# Editing a minibinder against an ABM domain-containing protein

We start with a 70-residue minibinder that lays its second helix across an ABM domain-containing protein from Verrucomicrobiota. Every structure and binding outcome here comes from computation, and none is measured.

The starting binder: NSELKKIERKLKRIIKKLRKELKEAEEAKYINEHHIHDPEQLEAIKNKIKTLKHELLFHNIELYMVQQAQ

The target: MSQPAVSIHPYFKVHPGKLEAARALLPKFVEKTTSEPGCVFYEFTIHGDVVFCREAYTNAEGALAHLQNVGDILAEMLKLSDLIRLELHGPEQELEKLQGPLADLKPEWFVYETGLRK

Residues belong to the binder unless I call them the target's. Along helix 2, K50 meets target H15 and D82. H54, L57, F58 and I61 follow, covering a leucine-rich surface, and Y64 reaches target E61. On one flank, L56, N60 and helix 1's R19 converge on target D104. Each design is made from the best so far, which I call the template.

## Design 1: K50R, L56V

Predicted binding with K50R and L56V trails the template's, so we keep neither. Arginine preserves the links to target H15 and D82 but loses lysine's hydrogen bonds to the target backbone at L78 and S81. V56 still rests against target D104, while F58 loses its packing. Either edit could be responsible.

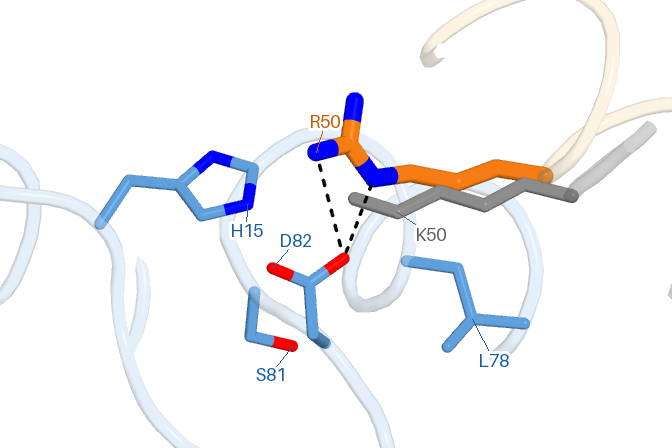
K50R near target H15, L78, S81 and D82, with the old side chain gray, the new one orange and target residues blue. These views use one predicted model apiece and draw its polar contacts as dashes; the text goes by what most predictions agree on, which may be fewer bonds.

## Design 2: F58D, E62D, Y64L

Applied to the template, F58D, E62D and Y64L are predicted to disfavor binding. Helix 2 gives up two aromatic rings, most of their packing and the hydrogen bond to target E61. D62 gains a hydrogen bond to target Q68, apparently too little to compensate.

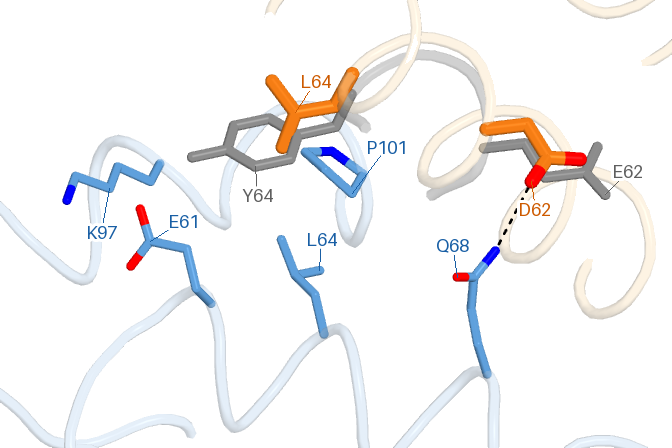
Y64L and E62D with target E61, L64, Q68, K97 and P101.

## Design 3: K53L

After K53L, the modeled interface is plausibly more stable. Lysine only grazes target D104, whereas leucine settles against it. A positive charge might seem the natural partner for aspartate, but this spot on helix 2 appears to reward close packing more. This becomes our template.

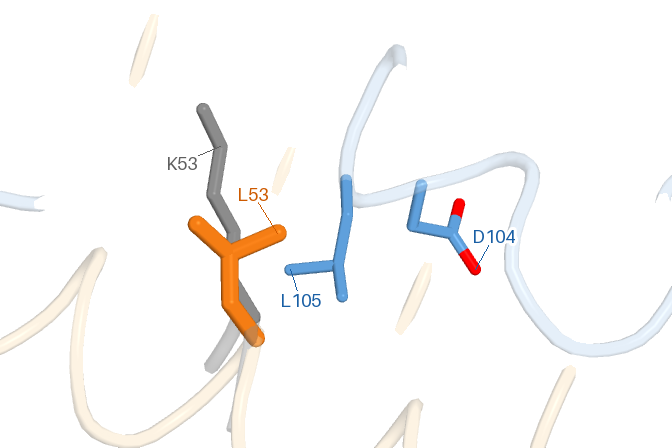
K53L beside target D104 and L105.

## Design 4: Y64S

Here Y64S lowers predicted binding. Tyrosine does two jobs, lying against target L64, K97 and P101 while hydrogen-bonding to target E61. Serine also carries a hydroxyl, but seems too short for either job. Tyrosine stays.

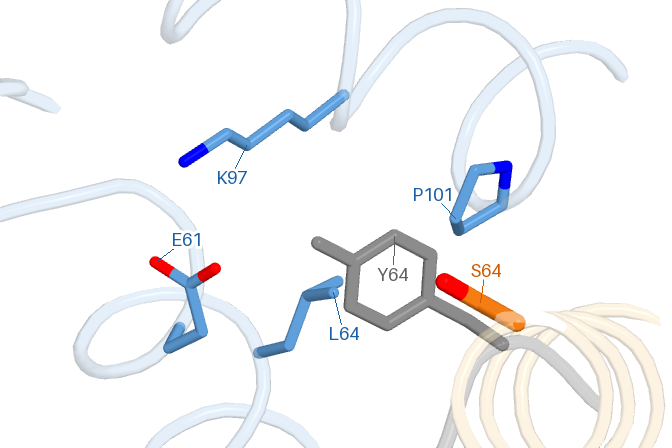
Y64S with target E61, L64, K97 and P101.

## Design 5: E43R

Introduced into this binder, E43R has essentially no effect on predicted binding. Neither side chain makes lasting contact with the target from this early part of helix 2, which may be why reversing the charge matters so little. The template is unchanged.

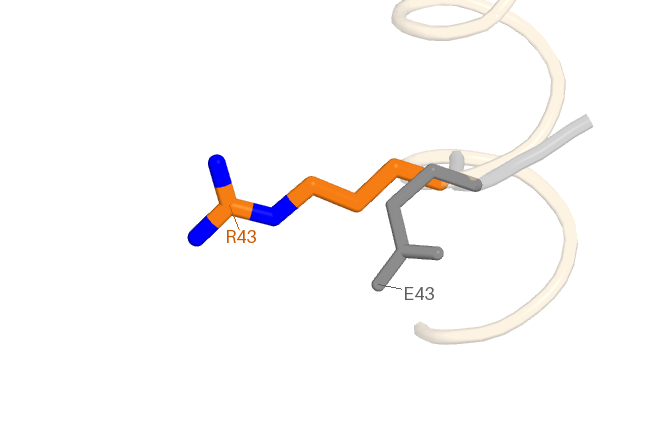
E43R, with no target residue near enough to draw.

## Design 6: R19I, L53F, L57E

Predicted binding with R19I, L53F and L57E falls far behind the template's. The binder cannot be placed reliably, so we must reason from the old contacts. R19I removes the salt bridge to target D104, L53F adds bulk beside it, and L57E puts a charge where leucine met target L105. All three could contribute.

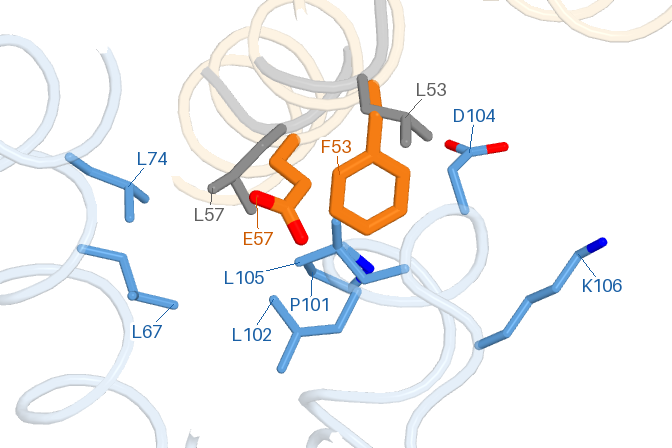
L57E and L53F laid onto the template's pose, near target L67, L74, D104 and L105.

## Design 7: L56Y, L57V, I61D

On the template, L56Y, L57V and I61D strongly disfavor computed binding, and no dependable pose emerges. I61 normally nestles against target L64, L67 and Q68, where aspartate would probably shed water without finding a countercharge. A bulkier residue by target D104 and a shorter one by target L105 may add to the cost.

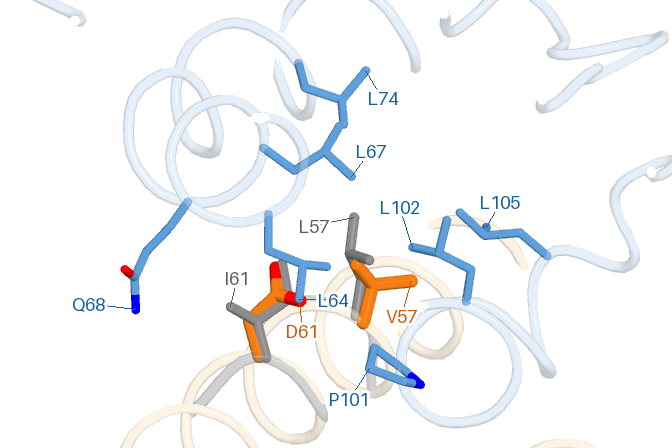
L57V and I61D superimposed on the template's pose, with target L64, L67, Q68 and L105.

## Design 8: L57D, F58E

The modeled interface after L57D and F58E is plausibly much less stable. Again the binder's placement is uncertain. Two neighbors that packed against target L105 and Q68 have become acids, and the likely problem is burying charge in the middle of a largely nonpolar interface.

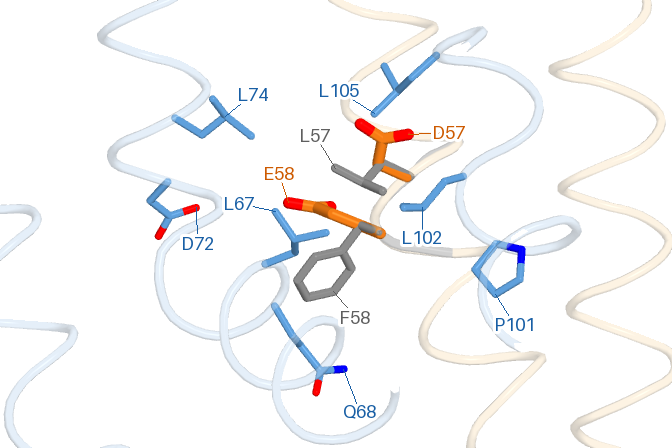
L57D and F58E overlaid on the template's pose, near target L67, Q68, D72 and L105.

## Design 9: R19L

Here R19L lowers expected binding. Arginine reaches from helix 1 to form a salt bridge with target D104, which the shorter, uncharged leucine hardly brushes. Compare position 53: the same aspartate seems to favor packing from one direction and a charge from another. We keep R19.

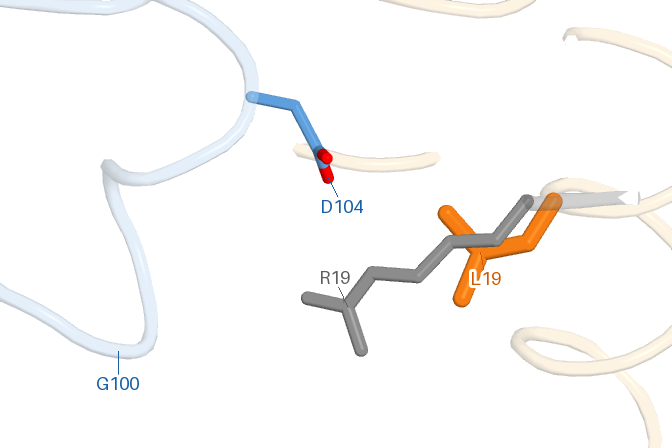
R19L with target G100 and D104.

## Design 10: R19V, L53E, N60Y

Introduced together, R19V, L53E and N60Y severely impair predicted binding. Target D104 loses its salt bridge from position 19, its hydrogen bond from 60 and its packing from 53 and 56, and it acquires an acidic neighbor. Y60 still touches target P101, but dismantling that cluster probably explains the drop.

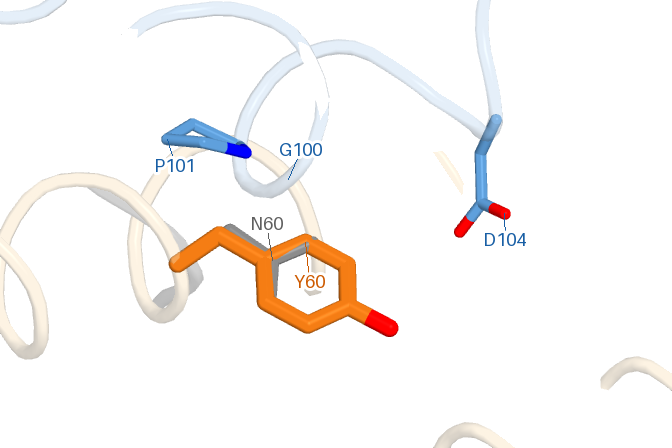
N60Y beside target G100, P101 and D104.

## Design 11: I7E, K29E, F58M

Predicted binding with I7E, K29E and F58M surpasses the template's. Positions 7 and 29, on helix 1, have no persistent target contact before or after. At 58, packing shifts from target Q68 to target G71, and flexible methionine may suit the shallow surface a glycine leaves. We cannot separate the three effects, and all three edits go forward.

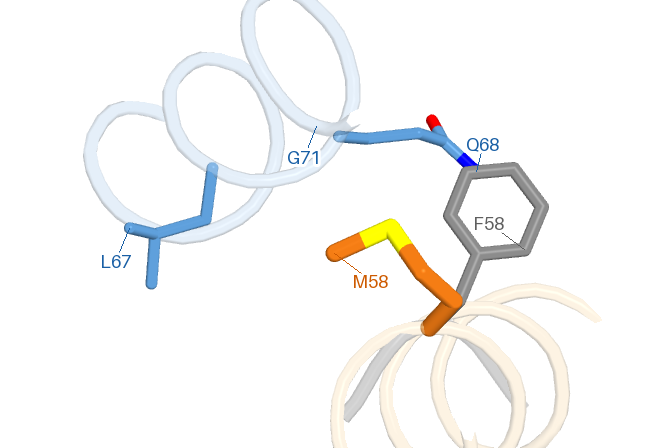
F58M with target L67, Q68 and G71.

## Design 12: L57W, N60S, Y64V

Applied to the new template, L57W, N60S and Y64V heavily disfavor modeled binding. Tryptophan keeps target L105 and adds target L74, while M58 and M65 pick up target Q68. But the hydrogen bonds to target D104 and E61 disappear, and V64 reaches only target P101. Those losses may outweigh the gains, or tryptophan may fit awkwardly.

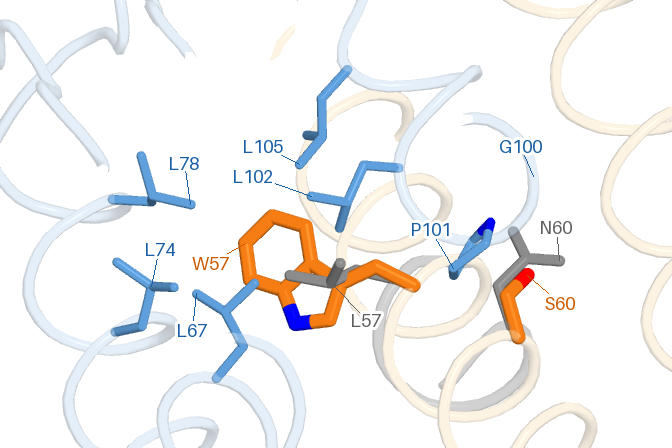
L57W and N60S near target L74, P101 and L105.

## Design 13: N60Y, I61F

After N60Y and I61F, the computed interface is plausibly far less stable. Y60 gives up the hydrogen bond to target D104, and F61 trades target L67 for target A65. L56, L57 and M58 all lose their packing, although L22, E26 and H54 gain contacts. Perhaps the two rings prop helix 2 away from the surface.

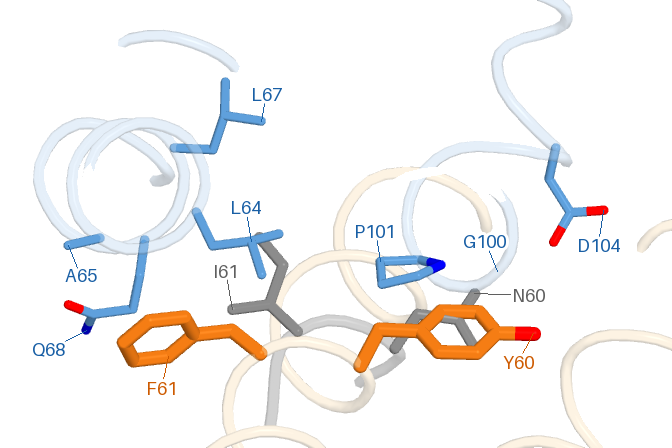
I61F and N60Y with target L64, A65, L67, Q68, P101 and D104.

## Design 14: L56F, I61E

Here L56F and I61E sharply lower predicted binding, leaving no trustworthy pose. As in design 7, an acid replaces the isoleucine facing target L64 and L67, and a ring replaces the leucine beside target D104. Buried charge is a reasonable suspect, but neither design isolates it.

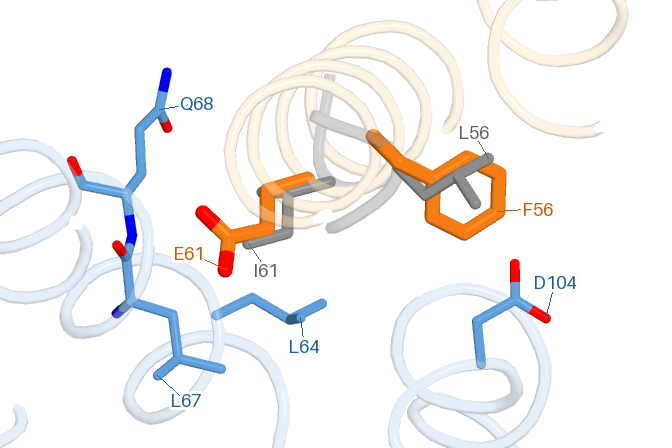
I61E and L56F with target L64, L67, Q68 and D104.

## Design 15: E43R, K50M

Introduced into this binder, E43R and K50M improve predicted binding. Methionine gives up lysine's polar bonds and lies against target L78, D82 and L83. R43 takes over the hydrogen bond to target H15 and the salt bridge to target D82. Elsewhere, E26 pairs with target K106, and Y64 loses target K97.

Remember that E43R alone was neutral on an earlier template. Replacing K50 may free its partners for arginine, though we never see K50M alone. Both edits join the template.

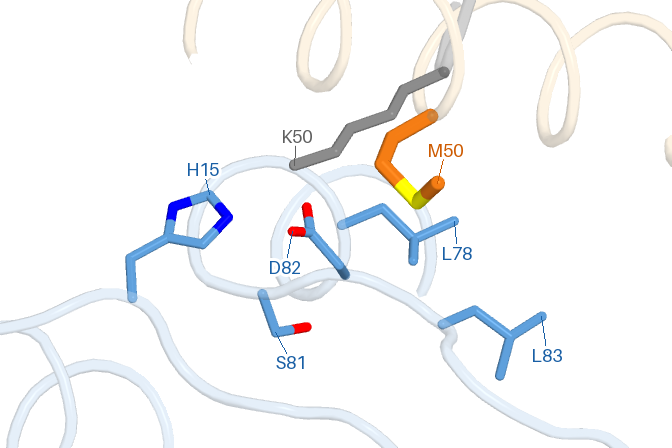
K50M among target H15, L78, S81, D82 and L83.

## Design 16: N47T

Predicted binding by the N47T variant resembles the template's. Both small polar residues merely skim target H15, suggesting that this helix 2 position contributes little. Y64 regains target K97 while E26 loses its salt bridge. We keep N47.

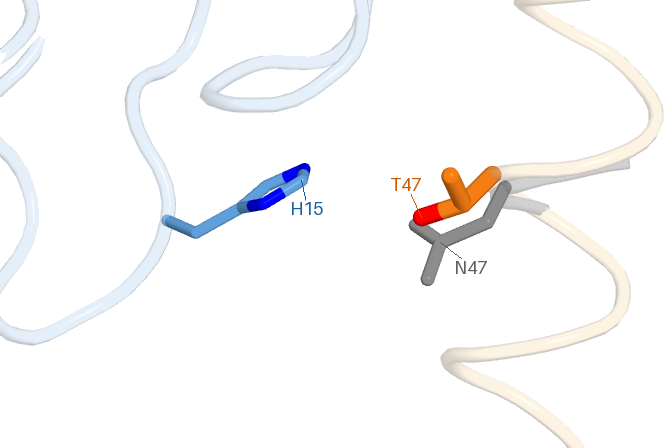
N47T beside target H15.

## Design 17: L56F, I61A

On the template, L56F and I61A greatly disfavor expected binding. F56 still meets target D104, but alanine loses target L64 and L67, and N60's hydrogen bond disappears. Extra packing from L57 and Y64 apparently cannot compensate. No charge is added, so size may matter at 61 too, although L56F could share the blame.

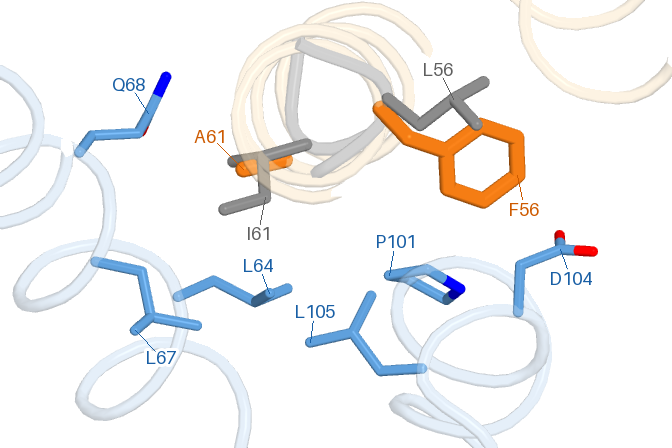
I61A and L56F near target L64, L67, Q68 and D104.

## Design 18: L53I, L57V, Y64R

The modeled interface after L53I, L57V and Y64R is plausibly less stable. I53 and V57 keep their partners. R64 forms a salt bridge with target E61 but abandons target L64 and P101, suggesting that charge does not replace the ring's packing. Other contacts shift too, including loss of E26's salt bridge, so the cause is uncertain. The template stands.

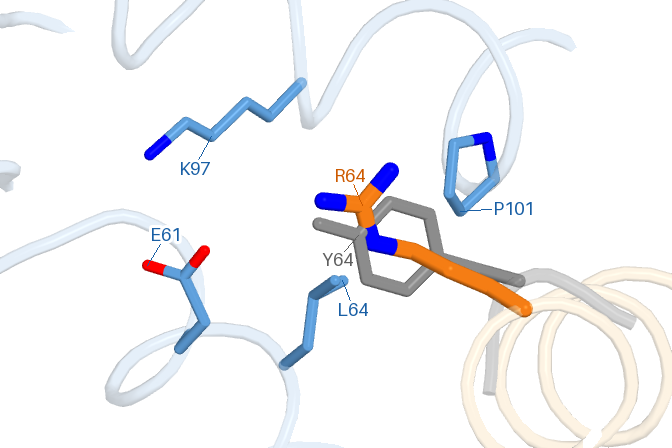
Y64R with target E61, L64, K97 and P101.

## What this target wants

The best is design 15, carrying I7E, K29E, E43R, K50M, K53L and F58M. It is predicted to bind far better than the start, with a confidently modeled interface.

Its sequence: NSELKKEERKLKRIIKKLRKELKEAEEAEYINEHHIHDPEQLRAIKNKIMTLLHELLMHNIELYMVQQAQ

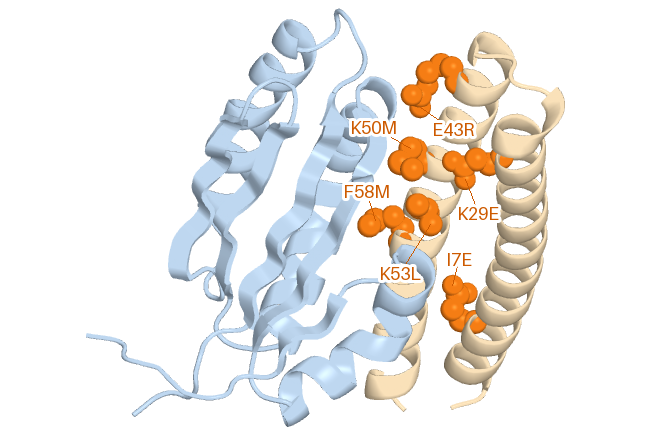
The final complex, with the target pale blue, the binder pale orange and side chains that differ from the start as orange spheres.

The predictions favor a stripe of medium-sized nonpolar side chains along helix 2: M50 against target L78 and L83, L53 and L56 over target D104, L57 on target L105, M58 at target G71, and I61 against target L64 and L67. H54, never edited, adds packing and a hydrogen bond to the target backbone.

Around that stripe, they favor polar groups that reach specific partners: R19 and N60 for target D104, and R43, alongside M50, for target H15 and D82. At 64 they prefer tyrosine, which supplies both packing and a hydrogen bond.

They argue against shrinking Y64 or removing R19's charge, each shown by a single edit. On the less direct evidence of combined edits, they also warn against acids at 53, 57, 58 or 61, aromatic rings at 56 or 60, and anything much larger or smaller than isoleucine at 61.